Changing a nanobody against an AraC family transcriptional regulator

The target is an AraC family transcriptional regulator from the Enterobacter cloacae complex: MQIQAWIKANCASDISMQNLADMAGMSLRNFNRRFKNATDMSPLQYLLTARIELAMNMLQSTNLCIQEIANAVGYQDIAHFNRQFKHKTTVSPGDYRKTVRAKMFSA

The starting nanobody, numbered sequentially rather than by an antibody scheme, is: QVQLVESGGGLVQSGDSLRLSCTASGRTSSIYYVGWYRQAPGKRRELVADIENDGDIYYADSVKGRFTISRDNTKDTVYLQMNSLKPEDTAVYYCNALDEEKVKSYWGKGTQVTVSS

Modelled complex:
């Protein structure tokens, strides 16, 4: 099984790094090392990136509130979602939504 | 499985300094980041600063140049040095950590900082 593809398809679910290592049939330490060598990212970084990319799509395509989107992409803690979103995109989820919708209507 | 205990809060005057500590216990080897948040009465909890396990540091604009976050891995402790304190810095300060293995965040109970004019 390709762990990268699985993460992208299942990023909103309750995932632990131990579960991913078990799926790959190796120890957590070995899994982390091999994953980083293959992707230049830790498995956690890969998961969080996938979640934020899903959130960006939902901010553009839905009218769900920020908390609903955070929950839908796998965050139970809105403070954690907001931190990760800002670290990955440099803007807040609300500002991102305003920007992408303004571009849609001007095109 | 991770417990966070904040300390160092108190009542100070405008212009004073305080140093907050967040000490982690339990399974601390998988902590991805530790962050400081604050919540003033009637306001939402806001991120103040954080430090990742690779050393990357973030500061909110309102505290840049006045606050410094640092880490002592030998004590599993993260510090927030708060200089030039203003009354608007008055809040409960919370420590937050993300466990990389379980992808789960943990919060301390908070420490009160009160800055009088």
């Amino acid at each position: 099984m390709q762990i990268q593809a699985w993460i992208k398809a299942n990023c909103a679910s309750d995932i632990s790094m131990q579960n991913l290592a078990d799926m790959a049939g190796m120890s957590l330490r070995n899994f982390n090392r091999r994953f980083k060598n293959a992707t230049d990212m830790s498995p956690l970084q890969y998961l969080l990136t996938a979640r934020i990319e899903l959130a960006m799509n939902m901010l553009q395509s839905t009218n769900l509130c920020i908390q609903e989107i955070a929950n839908a992409v796998g965050y139970q803690d809105i403070a954690h979602f907001n931190r990760q979103f800002k670290h990955k995109t440099t803007v807040s989820p609300g500002d991102y939504r305003k920007t992408v919708r303004a571009k849609m209507f001007s095109a | 499985q991770v417990q966070l205990v904040e300390s160092g809060g108190g009542l100070v005057q405008s212009g004073d300094s305080l140093r907050l500590s967040c000490t982690a216990s339990g399974r601390t080897s998988s902590i991805y980041y530790v962050g400081w948040y604050r919540q003033a009465p009637g306001k939402r909890r806001e991120l103040v600063a954080d430090i990742e396990n690779d050393g990357d540091i973030y500061y909110a604009d309102s505290v840049k140049g006045r606050f410094t976050i640092s880490r002592d891995n030998t004590k599993d402790t993260v510090y927030l040095q708060m200089n030039s304190l203003k009354p608007e810095d008055t809040a409960v300060y919370y420590c937050n950590a993300l466990d990389e293995e379980k992808v789960k965040s943990y919060w301390g109970k908070g420490t009160q900082v009160t800055v009088s004019s």

Every structure and outcome here is computed, with a predicted score for the interface deciding each comparison in place of an experiment.

The binder's Tyr58, in the CDR2 loop, rests against target His87. What happens when Y58T replaces its ring with a small polar group? Computed binding goes down sharply, and the variant cannot be placed reliably on the target. The starting interface may depend on that ring, and the starting design remains our template, the best design so far.

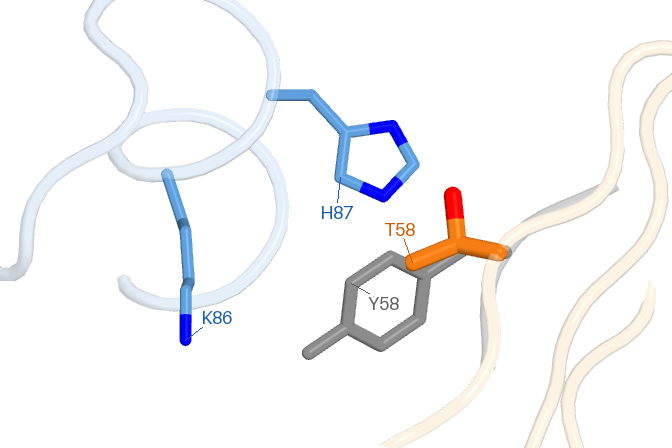
Y58T overlaid on the earlier pose near target Lys86 and His87, with the old side chain gray, the new one orange and target residues blue. The close-ups each come from a single predicted structure, whose polar contacts are dashed; only those that persist from model to model count as bonds in the text.

Binder Glu52 forms a salt bridge with target Arg83, while Val103 in CDR3 sits against target Leu44 and Leu47. How does E52R+V103L fare? It is far inferior by the score, and no dependable pose emerges. Repulsion between two arginines is a plausible cause, although the larger leucine could contribute.

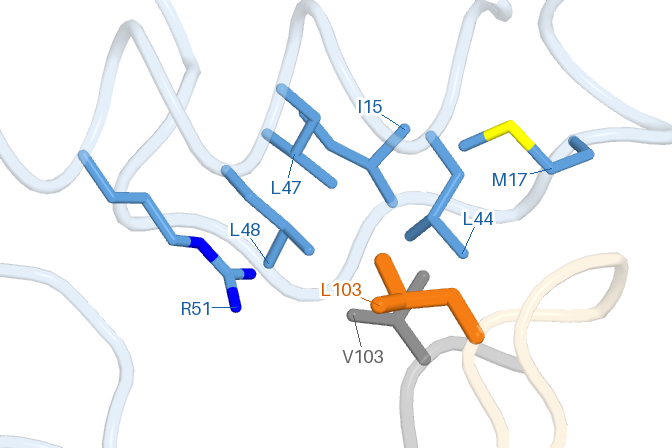
V103L among target Leu44, Leu47, Leu48 and their neighbors.

What about E100R, which reverses the charge of a CDR3 residue lying against target Leu44? Computed binding drops steeply. The predicted placement is uncertain, and the old contact with an uncharged leucine does little to explain why.

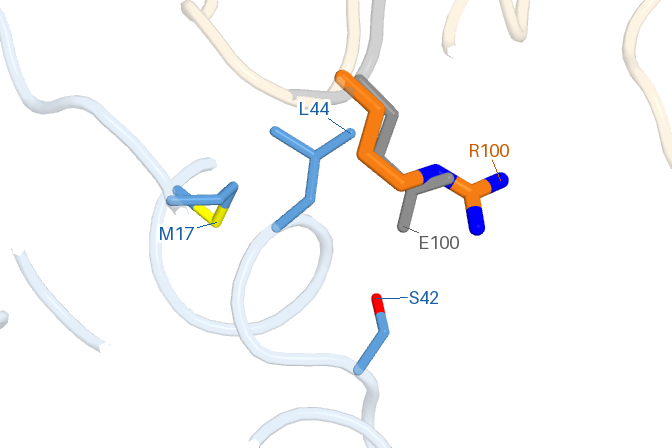
E100R beside target Met17, Ser42 and Leu44.

Binder Tyr33 in CDR1 touches target His80 and Arg83, and Ser105 in CDR3 hydrogen-bonds to target Asp77. What follows from Y33E+S105Y? The variant is superior by the score and becomes the template. Glu33 only grazes target Arg83 and Gln84, while Tyr105 lies against His80. Binder Tyr37 and Asn96 also engage that histidine, and binder Arg45 pairs with Asp77, as Leu98 and Trp107 give up earlier contacts. A ring beside histidine and an acid near arginine both make chemical sense, but this round cannot separate them.

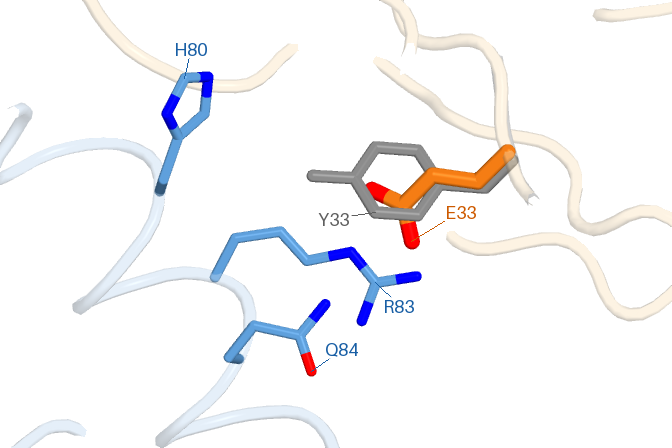
Y33E near target His80, Arg83 and Gln84.

Binder Tyr32 leans on target Leu44, and Leu98 in CDR3 now just brushes target Leu44 and Leu48. What does shrinking both with Y32N+L98V do? Computed binding falls a long way, leaving no trustworthy pose. Less cover for the target's leucines may be responsible, through either change or both.

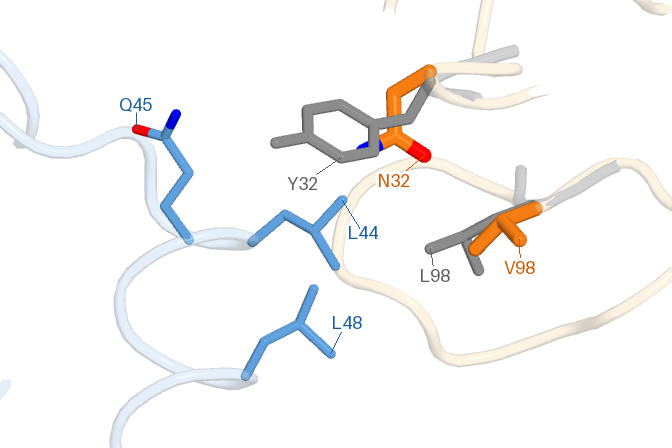
Y32N+L98V overlaid on the earlier pose, with target Leu44, Gln45 and Leu48.

How does Y105M compare, putting a flexible chain where the binder's ring meets target His80? It is about level by the score, so the template keeps tyrosine. Met105 touches target Asp77 and His80, and the histidine loses binder Tyr37 and Asn96 but gains a hydrogen bond from Glu33. The gains and losses may roughly cancel.

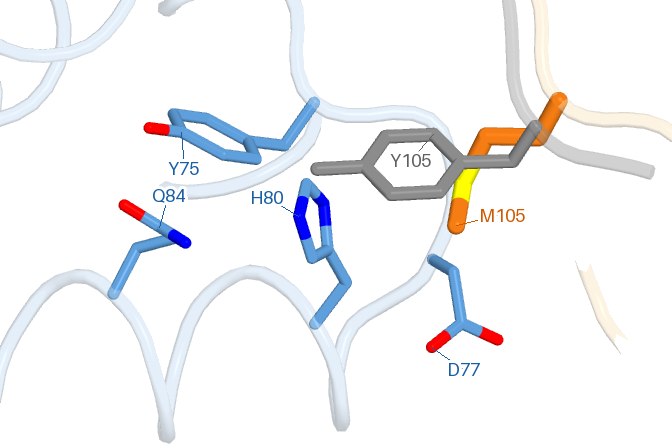
Y105M with target Tyr75, Asp77, His80 and Gln84.

Binder Glu33 lightly touches target Arg83 and Gln84, while Glu101 in CDR3 makes a backbone hydrogen bond to target Met17 and contacts Leu28. Where does E33D+E101V take us? The pair is far inferior by the score. Val101 preserves both contacts, whereas Asp33 only skims Gln84. The shorter acid may fall short of Arg83, though that change is not tested alone.

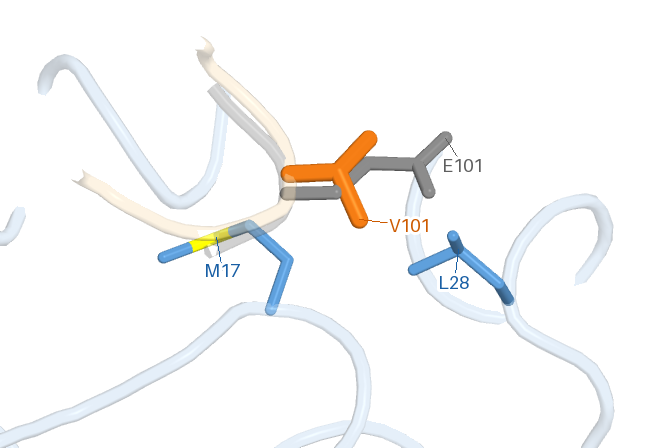
E101V beside target Met17 and Leu28.

In this template, binder Tyr58 only grazes target Arg83 and Lys86, and Lys102 in CDR3 does the same to target Ile15 and Ser16. What should we expect of Y58T+K102T? Computed binding goes up, and both changes are carried forward. Each threonine makes only faint contact, but binder Glu100 gains a hydrogen bond to target Ser42, hinting that CDR3 settles differently. Since Y58T alone is costly in the starting design, either the ring now matters less or K102T outweighs its loss.

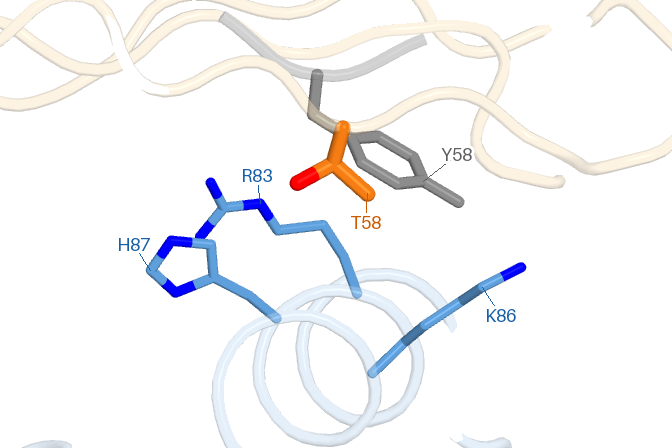
Y58T near target Arg83, Lys86 and His87.

Binder Asp50 in CDR2 forms a salt bridge with target Arg83, and Asn96 in CDR3 hydrogen-bonds to target His80. What comes of making both aromatic with D50W+N96F? Computed binding goes down heavily. Trp50 meets Arg83 and Gln84, and Phe96 meets His80, but both polar links vanish, as do the salt bridges from binder Glu33 and Glu52. Added bulk seems a poor substitute for matched charges and hydrogen bonds.

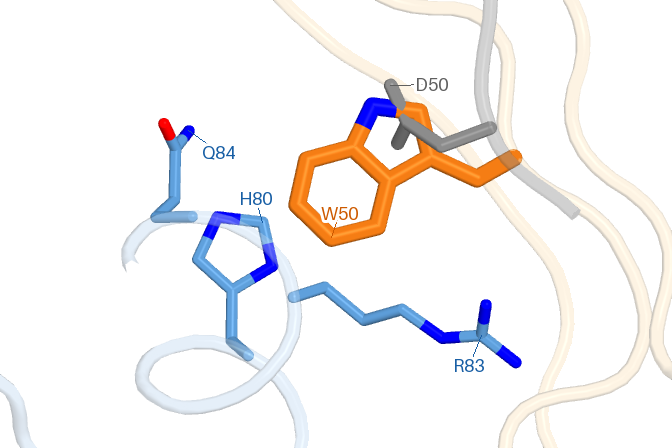
D50W with target His80, Arg83 and Gln84.

Suppose we put small polar residues in place of binder Asn96, bonded to target His80, and Leu98, at the fringe of target Leu44 and Leu48. How does N96S+L98S compare? It is inferior by the score. Ser96 keeps the hydrogen bond without the packing, Ser98 has no lasting contact, and binder Asp61 loses its salt bridge to target Lys86. The serines probably leave the interface less well filled.

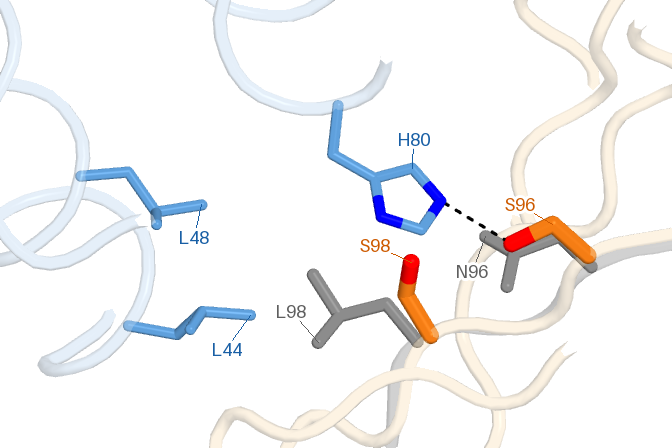
N96S+L98S near target Leu44, Leu48 and His80.

Binder Thr102 hardly reaches target Ile15 and Ser16. Does T102I make a difference? It does, and computed binding goes down a great deal. Isoleucine makes the same faint contacts, but the bond from binder Glu100 to target Ser42 disappears. Threonine may support a loop shape that isoleucine does not.

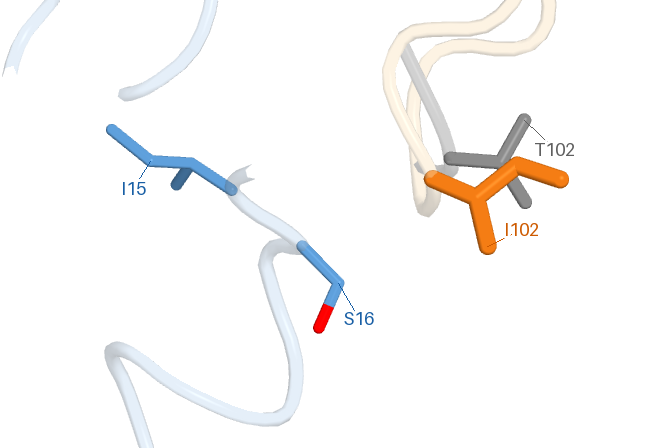
T102I beside target Ile15 and Ser16.

What if N96F+E101L makes two binder positions hydrophobic, the first bonded to target His80 and the second touching target Met17 and Leu28? The result is far inferior by the score. Leu101 retains its contacts, while Phe96 touches His80 without a hydrogen bond, and binder Glu33 and Tyr105 bond to it instead. N96F now appears in two large losses, which makes it a suspect without isolating it.

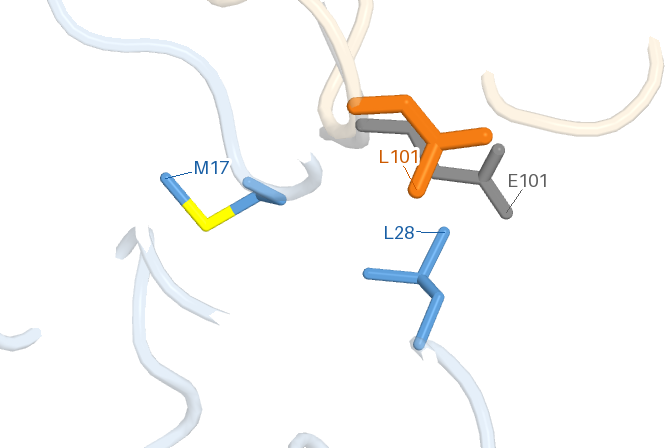
E101L with target Met17 and Leu28.

Binder Tyr105 still lies against target His80. How does Y105M behave now that the template carries Thr58 and Thr102? This time computed binding falls sharply. Met105 touches His80 but does not gain the Asp77 contact seen earlier, and binder Tyr37 and Asn96 again let go of the histidine. Those losses may be less well compensated here, so a change tolerated in one template need not be tolerated in another.

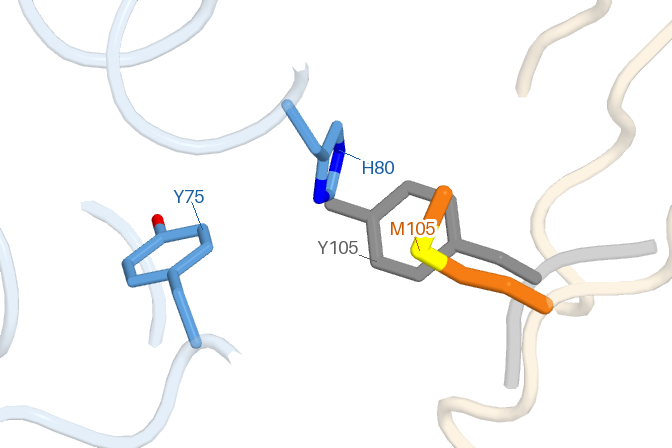
Y105M near target Tyr75 and His80.

Binder Val34 in CDR1 has no stable contact with the target. What does V34I do by adding one carbon? The variant is superior by the score and becomes the template. Ile34 also stays out of the interface, but neighboring Glu33 gains a hydrogen bond to target Gln84. The effect is probably indirect, with packing inside the nanobody adjusting the loop.

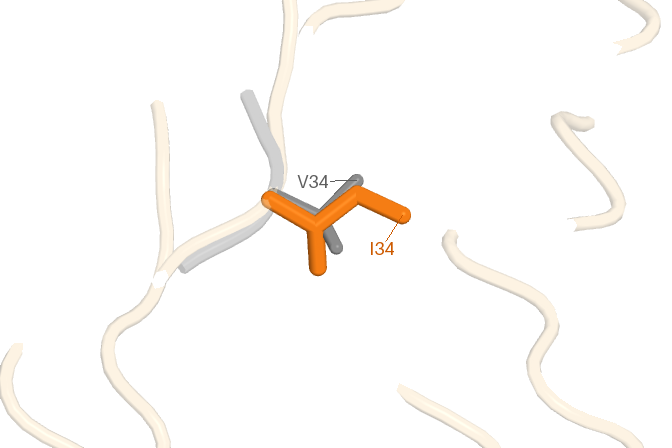
V34I, with no target residue close enough to be drawn.

Binder Asn96 holds target His80, and Val103 nestles against target Leu44 and Leu47. What is the effect of N96G+V103P? Computed binding drops greatly. Gly96 loses hold of the target, Pro103 keeps only Leu44, and binder Tyr37 and Trp107 come away from His80. Glycine loosens a backbone and proline constrains it, so either might also distort CDR3.

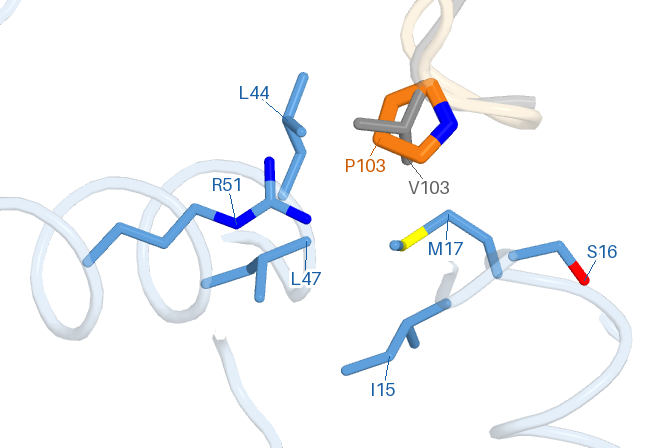
V103P among target Met17, Leu44, Leu47 and their neighbors.

With binder Thr102 skimming target Ile15 and Ser16, and Tyr105 on target His80, how does T102N+Y105L fare? It is inferior by the score. Asn102 remains peripheral and Leu105 touches Asp77 and His80, but binder Asn96 loses the histidine. Methionine at 105 has that effect too, suggesting that tyrosine helps organize this site, though T102N may share the cost.

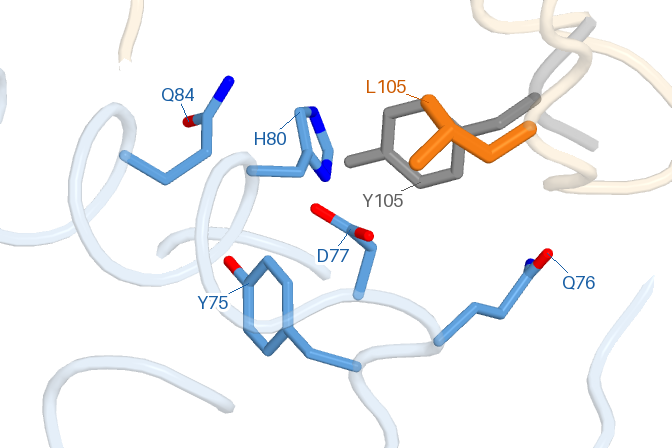
Y105L with target Tyr75, Gln76, Asp77, His80 and Gln84.

What does E101V do by itself, where the binder's glutamate meets target Met17 and Leu28? Computed binding is essentially unchanged, and the template keeps Glu101. Valine preserves both contacts, as is reasonable when the hydrogen bond belongs to the backbone. This points toward E33D in the earlier pair, although the template has since changed.

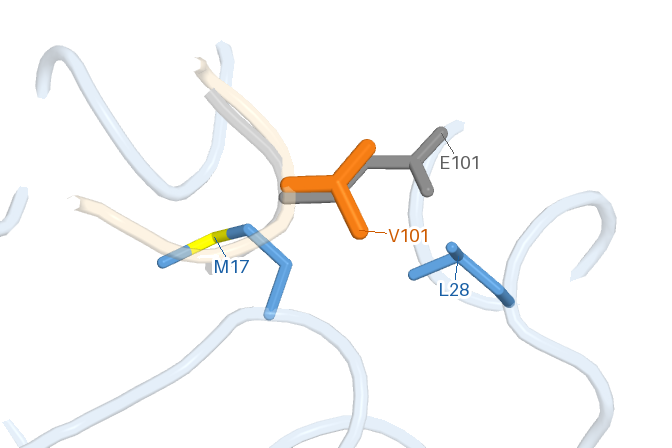
E101V next to target Met17 and Leu28.

Binder Asp50 and Glu52 both form salt bridges with target Arg83. What happens when D50N+E52D neutralizes one and shortens the other? Computed binding goes down. Asn50 still touches the arginine and binder Tyr37 gains a hydrogen bond to it, but Asp52 makes no steady contact and both bridges are gone. Charge, reach or both appear to matter.

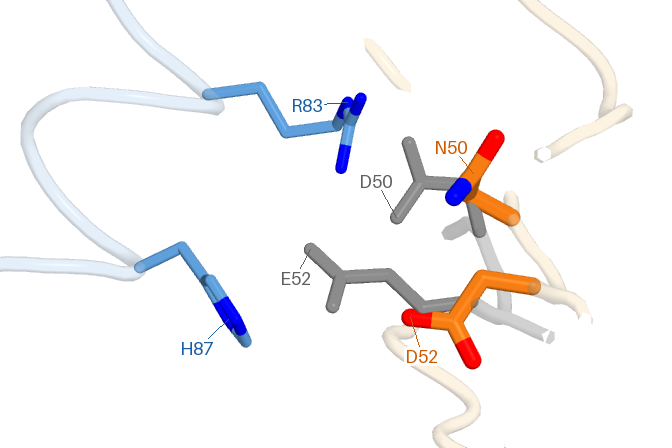
D50N+E52D near target Arg83 and His87.

Binder Leu98 lies at the edge of target Leu44 and Leu48, and Tyr105 rests on target His80. Where does L98V+Y105H lead? It is far inferior by the score, with no reliable pose from which to read a cause. Every variant that shrinks Leu98 loses ground, but each carries a second change.

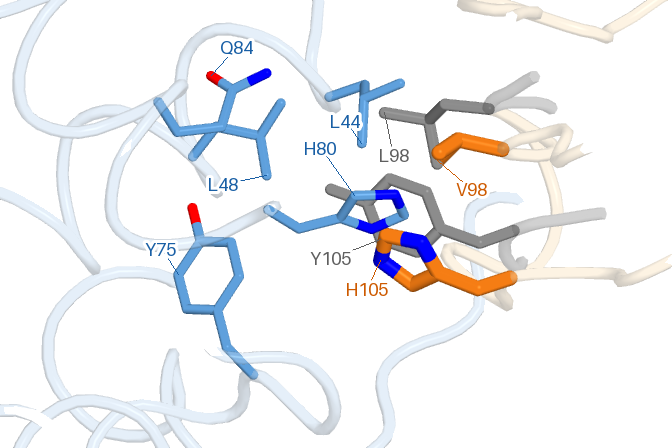
L98V+Y105H with target Leu44, Leu48, Tyr75, His80 and Gln84.

The best design overall carries Y33E+V34I+Y58T+K102T+S105Y and has a confidently predicted interface. It is far superior to the start by the score, and its sequence is: QVQLVESGGGLVQSGDSLRLSCTASGRTSSIYEIGWYRQAPGKRRELVADIENDGDITYADSVKGRFTISRDNTKDTVYLQMNSLKPEDTAVYYCNALDEETVKYYWGKGTQVTVSS

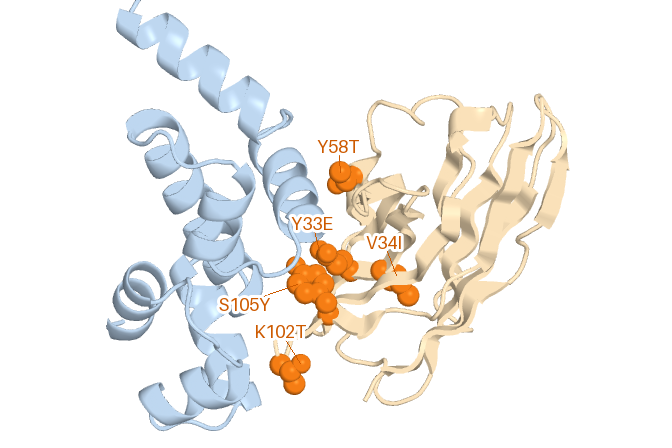
The whole final complex, with the target pale blue, the binder pale orange and side chains that differ from the start as orange spheres.

What, then, does this target want from a binder? The predictions favor acids with enough reach around target Arg83, supplied by binder Glu33, Asp50 and Glu52. Around target His80 they favor a compact hydrogen-bonding residue, Asn96, and the rings of Tyr37, Tyr105 and Trp107. The hydrophobic patch at target Leu44 and Leu47 is covered by binder Tyr32 and Val103. Binder Glu100 bonds to target Ser42, while position 101 offers its backbone to target Met17 and accepts valine. Binder Arg45, Asp61 and Lys104 add salt bridges to target Asp77, Lys86 and Asp14, respectively, though no round changes those positions.

The predictions disfavor variants that remove or shorten the acids, reverse the charge at 100, replace Asn96, or shrink Tyr32 or Leu98, with the caution that most of this evidence comes from paired changes. They also prefer threonine to isoleucine at binder position 102 and isoleucine to valine at 34, so side chains with little or no target contact deserve care as well.